# Binder interactions with a DUF2442 domain-containing protein

The target is a DUF2442 domain-containing protein from the Bacteroidota/Chlorobiota group.

Target sequence: MSKLLNTEITIVKYKIVPSKFGGNRLDLQIKLNGELRVTWTSSEVLIGMIKDIPAEGFPFSTIIKKVNDQHYEFT

Starting minibinder sequence: SNNIYNYLGHALNAPFSEKISEAFDYREDVLLAIKKGDVKRAKKIVKKMKKKGFSPSVIRIGKEIIKEYA

Computed backbone of the complex, before any changes:
Amino acid sequence: MSKLLNTEITIVKYKIVPSKFGGNRLDLQIKLNGELRVTWTSSEVLIGMIKDIPAEGFPFSTIIKKVNDQHYEFT
Amino acid sequence: SNNIYNYLGHALNAPFSEKISEAFDYREDVLLAIKKGDVKRAKKIVKKMKKKGFSPSVIRIGKEIIKEYA
């Protein structure tokens, strides 16, 4: 299984859905090494960052970093 | 790690679909069972996913989540 952290991926589109943990879940359609993949995250920071990207900003390439146990970021 | 509150999921080699959304709902159920310390229930949920016809990669990732987070 491929790790998504510290590697260049392309974010194609997203959905925000209610989470069973409370709050929201961010579902991501991505490309990694030319392959379409799908995953999700509960990260409130990633949710906040992606909501600020206008539709014209998709797709975009990023490297996701784990800043600490509570925090991922797009870079 | 604080994975229940800050989970970045295992990727599936697929496009978005209703079946994938259903798989993600079950993945949340697995993680909730692990949060409660109920590994037997987490494993039972993965077996239920197999009976419901989810792909081998969905089932494998369910098992890997139990291995990594339990």
């Amino acid at each position: 299984m491929s790790k998504l952290l510290n590697t260049e991926i392309t974010i194609v589109k997203y959905k925000i859905v209610p989470s069973k943990f409370g709050g929201n879940r961010l579902d991501l359609q991505i490309k990694l090494n030319g392959e379409l993949r799908v995953t999700w995250t509960s990260s409130e920071v990633l949710i906040g960052m992606i909501k600020d990207i206008p539709a014209e900003g998709f797709p975009f390439s990023t490297i996701i970093k784990k800043v600490n146990d509570q925090h991922y970021e797009f870079t | 790690s604080n994975n229940i509150y800050n989970y970045l999921g295992h990727a599936l080699n697929a496009p978005f679909s209703e079946k994938i959304s259903e798989a993600f709902d079950y993945r949340e159920d697995v993680l909730l069972a692990i949060k409660k310390g109920d590994v037997k229930r987490a494993k039972k949920i993965v077996k239920k996913m197999k009976k419901k016809g989810f792909s081998p990669s969905v089932i494998r990732i369910g098992k890997e989540i139990i291995k990594e987070y339990a």

Every structure described here, and every gain, loss or neutral effect, is computed rather than measured.

## The first helix and strand around target Trp40

The first variant combines the binder edits Ala11→Ile and Phe24→Leu, and is predicted to perform better against the target than the starting design. In the binder's strand, Ile11 keeps alanine's contacts with target Leu4 and Arg37. In its first helix, Phe24 lies across target Asp27, Val38, Thr39 and Trp40, whereas the smaller Leu24 meets Arg25 and Trp40. Neither edit can be credited alone, and the pair becomes the incumbent, the design on which further edits are made.

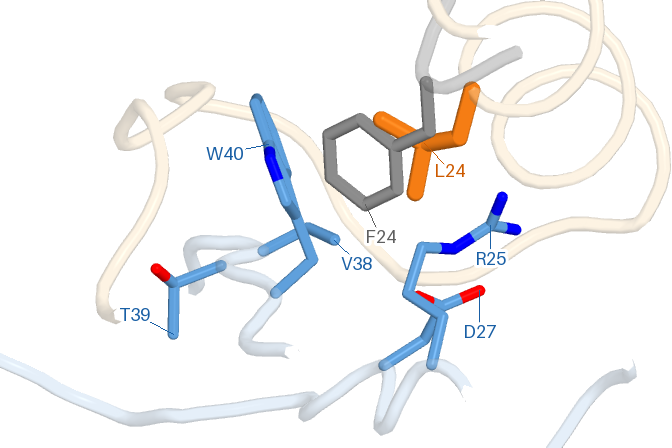
Binder Phe24→Leu near target Arg25, Asp27 and Trp40, with the old side chain gray, the new one orange and target residues blue. Throughout, dashed lines are the polar contacts of just the one model drawn; the discussion ignores those that don't recur across predictions.

As a result of Arg27→Ala in the binder's first helix, predicted affinity is gained. Both residues touch target Trp40, so the benefit may come from removing a long, charged side chain from a largely nonpolar contact. Binder Tyr7 also regains contact with that tryptophan. Ala27 is carried forward.

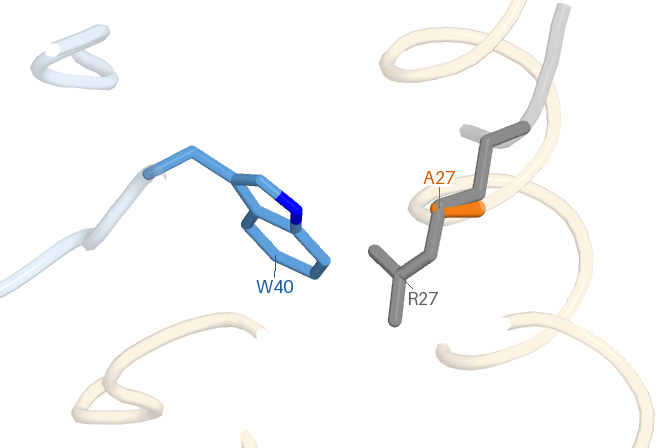
Binder Arg27→Ala beside target Trp40.

Together, Leu12→Glu and Ile61→Glu make modelled binding stronger. In the loop after the binder's strand, position 12 exchanges a backbone hydrogen bond to target Val38 for a salt bridge with Arg37. In the third helix, where Ile61 has no persistent target contact, Glu61 hydrogen-bonds to target Trp40. Each carboxylate thus finds a suitable partner, although their contributions cannot be separated. Both enter the incumbent.

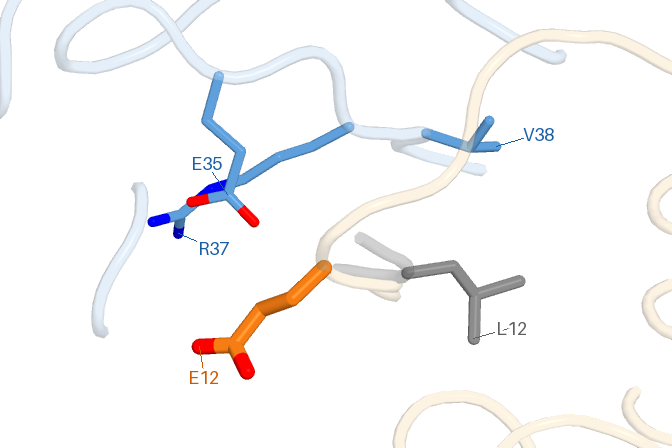
Binder Leu12→Glu with target Glu35, Arg37 and Val38.

For binder Glu61→Thr, the computed binding verdict is neutral. The shorter threonine loses the hydrogen bond and only grazes target Trp40, while binder Tyr7 recovers backbone bonding to target Ser42. The bond to the tryptophan therefore seems dispensable or readily compensated. The incumbent keeps Glu61.

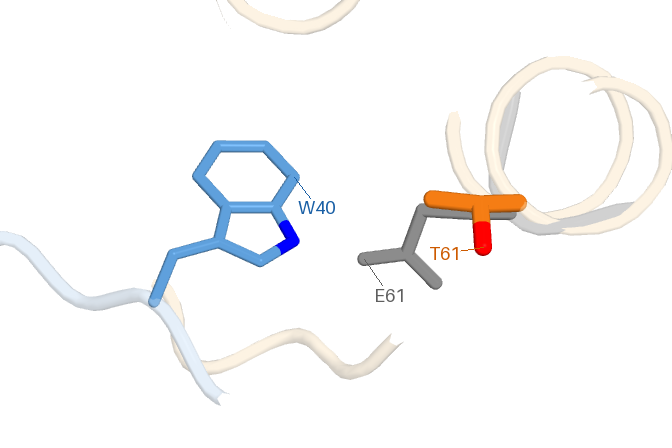
Binder Glu61→Thr beside target Trp40.

Following Leu24→Arg, the binder's predicted affinity decreases sharply relative to the incumbent. Leucine here rests against target Arg25, Asp27, Val38 and Trp40. Arginine forms a salt bridge with Asp27 but brings its positive charge close to Arg25, and the binder's Glu12 salt bridge and Glu61 hydrogen bond both disappear. Repulsion and the cost of burying a charge plausibly outweigh the new pairing. Leu24 stays.

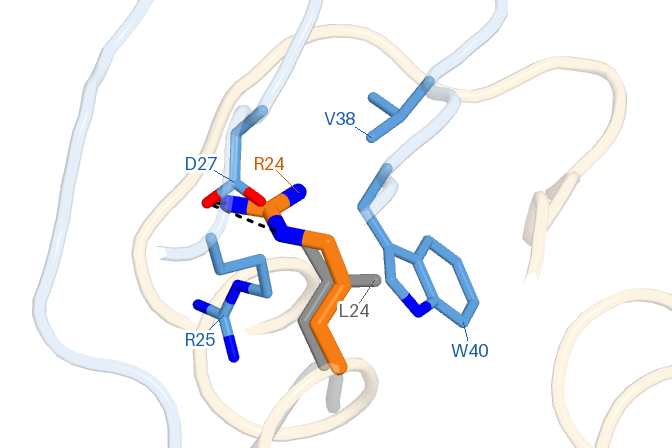
Binder Leu24→Arg among target Arg25, Asp27, Val38 and Trp40.

## The binder's strand and its flanking loops

The variant carrying Leu8→Met and Gly9→Ile is predicted to perform far worse than the incumbent. Binder Leu8 nestles among target Leu5, Thr39, Thr41 and Tyr72, of which methionine retains only Thr41. Binder Ile9 preserves glycine's backbone hydrogen bond with target Trp40 but adds a branched side chain against it, while binder Ala27 loses its contact there and Glu61 its hydrogen bond. Lost packing, crowding or both could be responsible, and neither edit is kept.

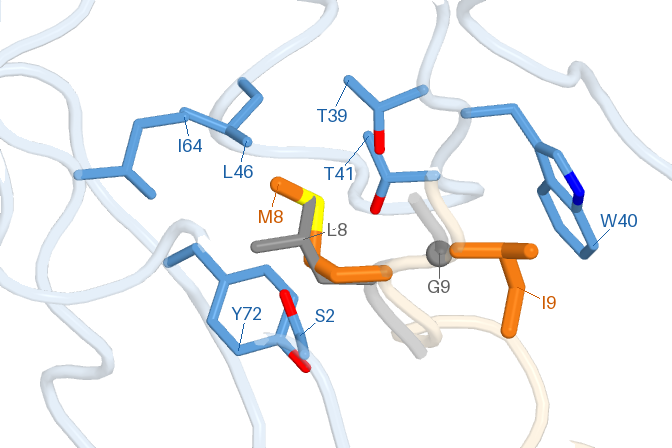
Binder Leu8→Met and Gly9→Ile near target Thr39, Trp40, Thr41 and Tyr72.

With Phe16→Gln, in the loop before the binder's first helix, predicted affinity is lost. The phenyl ring spans target Lys13, Tyr14, Lys15, Asp27, Leu28, Gln29 and Val38. Glutamine lies against only Lys13 and Gln29, and its new hydrogen bond to the target's Asp27 backbone apparently cannot replace that broad nonpolar coverage. Phe16 is retained.

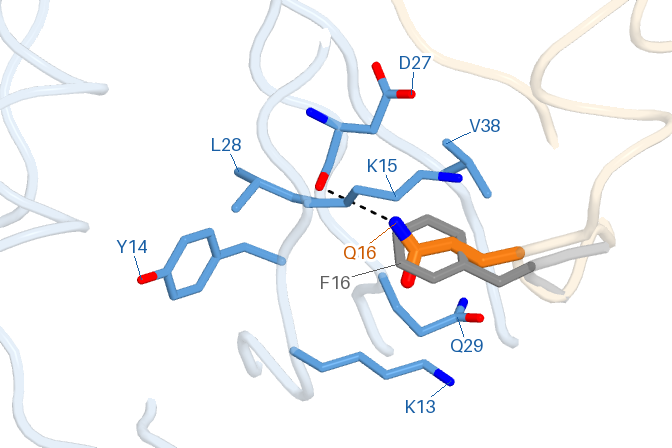
Binder Phe16→Gln with target Lys13, Asp27, Gln29 and their neighbors.

At the same position, Phe16→Leu makes modelled binding essentially no different. Leucine gives up target Lys15 and Leu28 but still covers the rest of the patch. Set beside the glutamine result, this suggests that hydrophobic bulk matters more than aromaticity. The incumbent is unchanged.

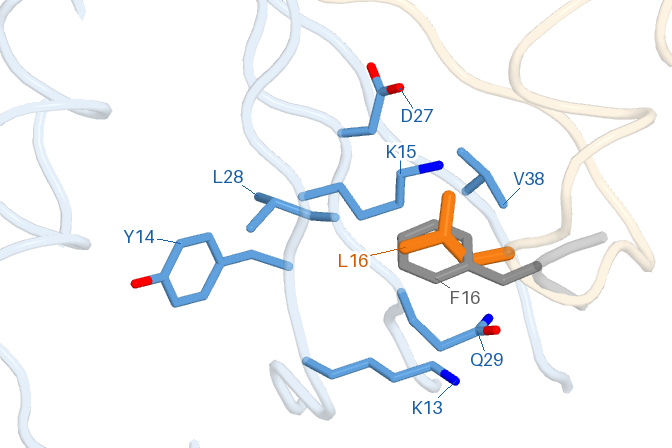
Binder Phe16→Leu with target Lys13, Tyr14, Val38 and their neighbors.

For Asn6→Gly, in the binder's N-terminal loop, the predicted verdict is neutral. Asparagine hydrogen-bonds to the backbone of target Asp69 and touches Gln70 and Tyr72, whereas glycine offers only a backbone hydrogen bond to Tyr72. The side chain appears to add little net benefit, but Asn6 remains.

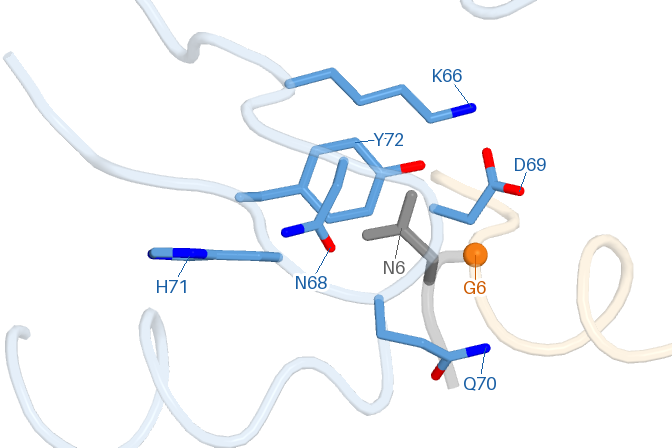
Binder Asn6→Gly near target Asp69, Gln70 and Tyr72.

After His10→Asn in the binder's strand, computed affinity is maintained at the incumbent's level. Asparagine packs less against target Arg37 but preserves the hydrogen bond to it and the contact with Leu4, reproducing much of what histidine does. The edit is not adopted.

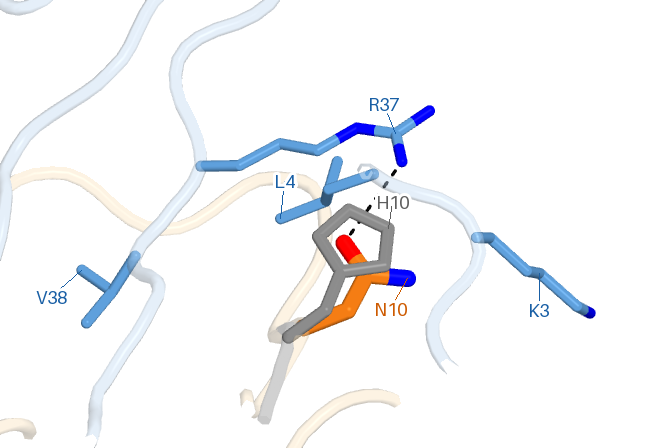
Binder His10→Asn near target Leu4 and Arg37.

The Ile11→Tyr form of the binder is expected to perform on a par with the incumbent. The backbone hydrogen bond with target Val38 persists, and the ring adds packing against Val38 and Trp40. Binder Glu61 meanwhile loses its hold on that tryptophan, so one contact may simply replace another. Ile11 stays.

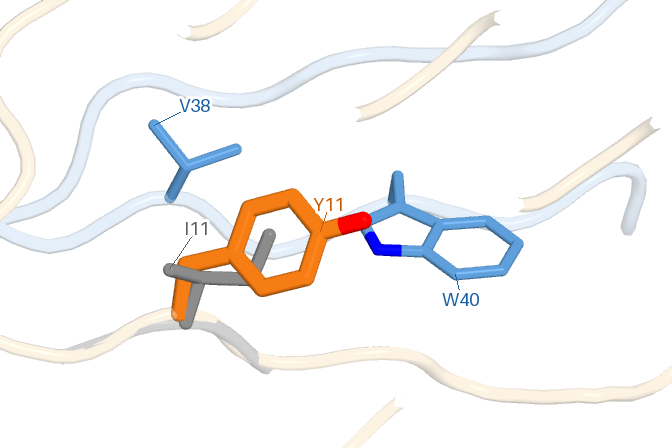
Binder Ile11→Tyr beside target Val38 and Trp40.

## Contacts around the target's sheet and loops

With Ser21→Glu in the binder's first helix, predicted affinity is neither gained nor lost. A hydrogen bond to target Lys15 becomes a salt bridge, whose attraction may be offset by the cost of stripping water from the charges. Ser21 is kept.

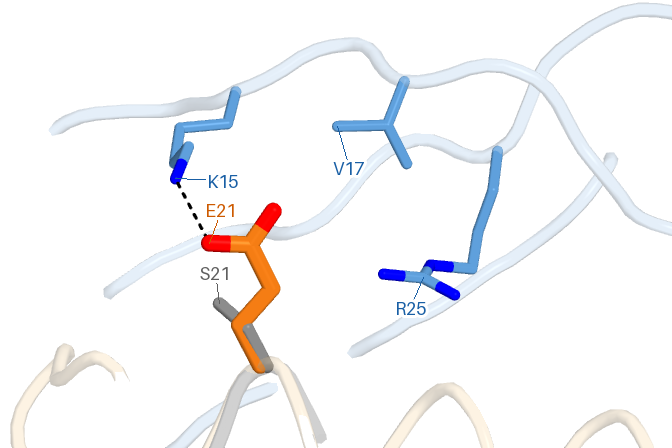
Binder Ser21→Glu with target Lys15, Val17 and Arg25.

Back in the binder's strand, His10→Val makes no appreciable difference to modelled binding. Valine, a good strand former, still touches target Leu4 and Arg37 but cannot supply histidine's side-chain hydrogen bond to the latter. That bond appears optional, and the incumbent stands.

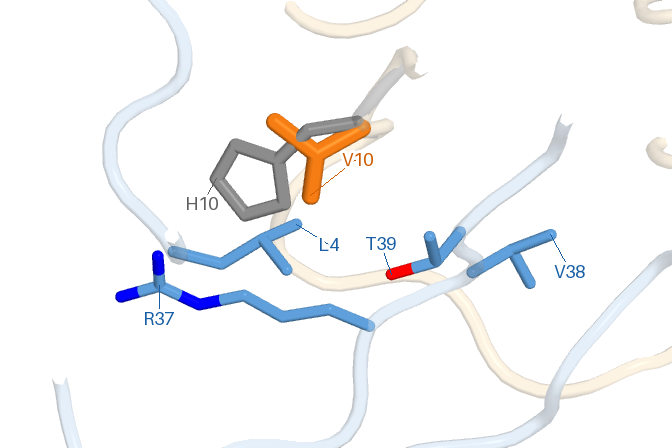
Binder His10→Val near target Leu4, Arg37, Val38 and Thr39.

For Asn3→Thr, near the binder's N terminus, the computed verdict is neutral. Asparagine hydrogen-bonds to target Gln70 and the Asp69 backbone, while threonine merely brushes Gln70. As at position 6, polar contacts with this target loop seem individually expendable. Asn3 remains.

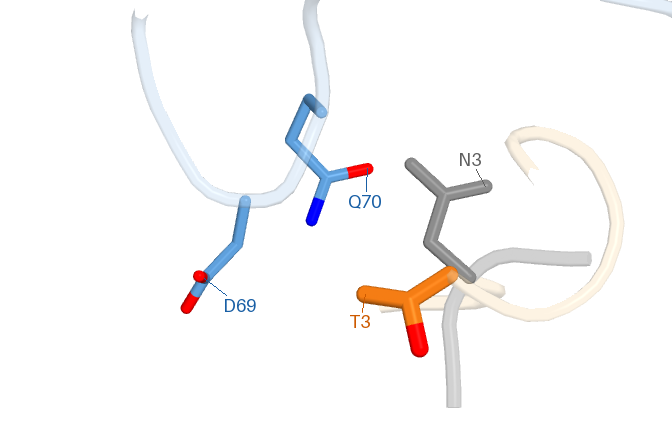
Binder Asn3→Thr beside target Asp69 and Gln70.

Following Ile20→Met in the binder's first helix, predicted affinity holds level with the incumbent. Both nonpolar side chains make only glancing contact with target Val38, so methionine's extra reach finds no new partner. The edit is set aside.

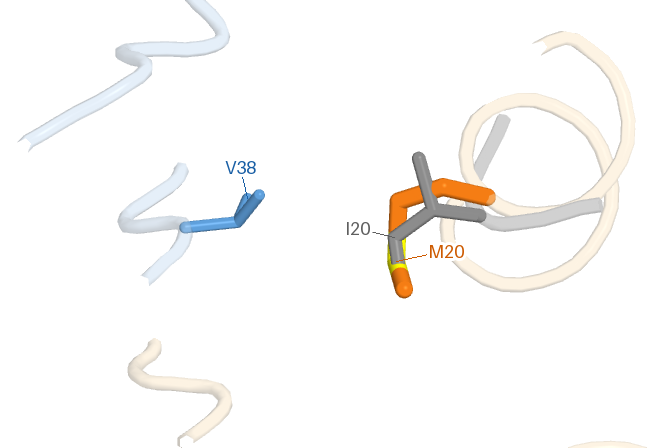
Binder Ile20→Met beside target Val38.

The Leu32→Ala form, altered farther along that helix, is predicted to match the incumbent. Alanine still reaches target Phe21, suggesting that leucine's bulk is unnecessary here. Binder Asp25 and Glu28 lose contacts with target Lys20 at no evident cost. Leu32 stays.

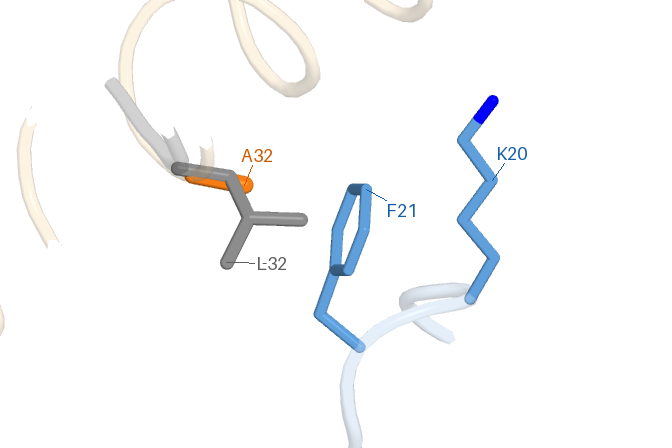
Binder Leu32→Ala near target Lys20 and Phe21.

## The N-terminal loop and helices near target Trp40 and Met1

As a result of the binder edits Tyr5→Phe and Glu61→Asp, predicted affinity is lost. In the N-terminal loop, Tyr5 lightly touches target Ser42, whereas phenylalanine, lacking the hydroxyl, makes no lasting contact. The shorter Asp61 loses both packing and hydrogen bonding with target Trp40 and only skims Met1. Since Thr61 forfeits the same bond without penalty, that loss alone is an insufficient explanation, and the cause remains unresolved. Both edits are discarded.

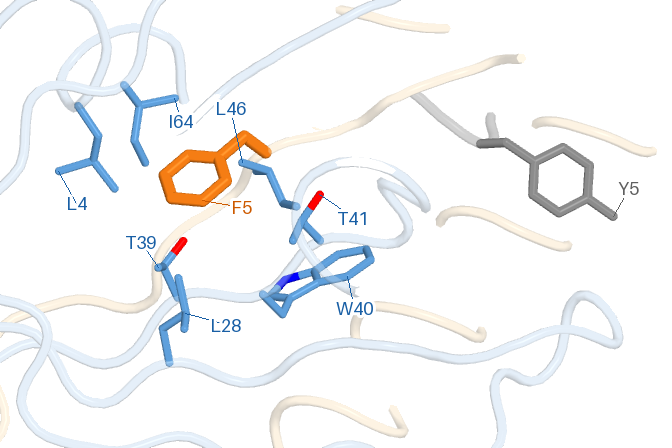
Binder Tyr5→Phe, with the old binder laid onto the new pose, and target residues including Thr39, Trp40 and Thr41.

In the binder's first helix, Ala27→Leu makes predicted binding stronger. Leucine contacts target Trp40, as alanine and arginine do, but probably offers the indole ring more nonpolar surface than alanine without arginine's charge. A hydrogen bond also appears between binder Ser1 and target Asp69. Leu27 joins the incumbent.

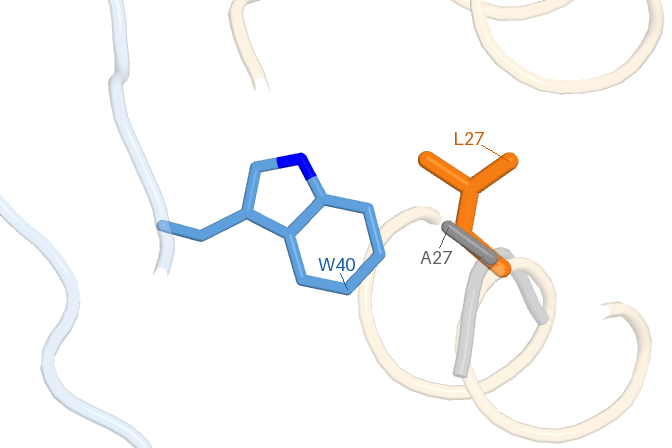
Binder Ala27→Leu beside target Trp40.

For Arg60→Lys, in the binder's third helix, the computed binding verdict is neutral. The charge is conserved and neither residue engages the target consistently. The salt bridge between binder Glu12 and target Arg37 lapses, which suggests that it is not essential. Arg60 is retained.

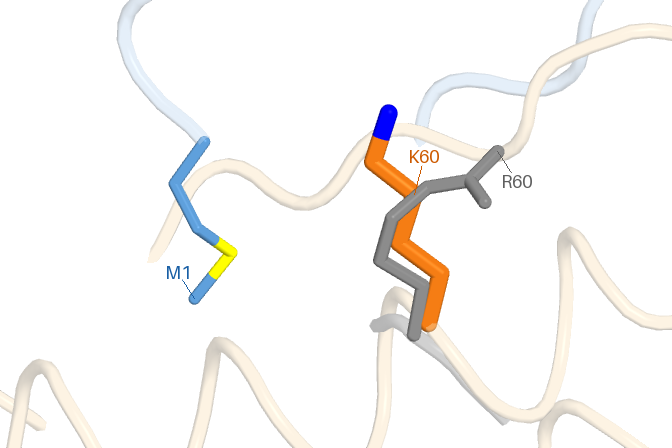
Binder Arg60→Lys with target Met1.

## The interface as a whole

The best design overall is the incumbent carrying Ala11→Ile, Leu12→Glu, Phe24→Leu, Arg27→Leu (by way of alanine) and Ile61→Glu. It is predicted to bind far better than the starting design, and its interface is modelled with confidence.

Final sequence: SNNIYNYLGHIENAPFSEKISEALDYLEDVLLAIKKGDVKRAKKIVKKMKKKGFSPSVIREGKEIIKEYA

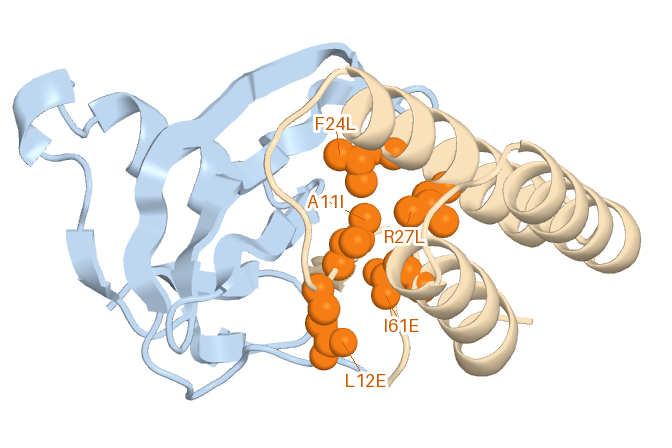
The final complex, with the target pale blue, the binder pale orange and side chains that differ from the start as orange spheres.

The predictions favor a binder that pairs its backbone with the target's sheet and surrounds target Trp40 with nonpolar side chains. Binder Gly9, Ile11, Asn13 and Ala14 provide the pairing, along target Trp40, Val38 and Leu36. Binder Tyr7, Leu24, Leu27, Leu31 and Ile65 gather around the tryptophan, with the clearest evidence for leucine at position 27. Position 16 needs a sizeable hydrophobic residue, either phenylalanine or leucine, and Leu8 and Gly9 are best preserved together.

Acidic binder residues complement the target's basic ones: Glu12 meets target Arg37, Asp25 and Glu28 meet target Arg25, and Asp29 meets target Lys20, although none of these is edited in isolation. Binder positions 3, 6, 10, 11, 20, 21, 32 and 60 tolerate the substitutions tried, and position 61 accepts threonine as well as glutamate. The predictions argue against arginine at 24 or 27, a polar residue such as glutamine at 16, and the combinations of Met8 with Ile9 and Phe5 with Asp61.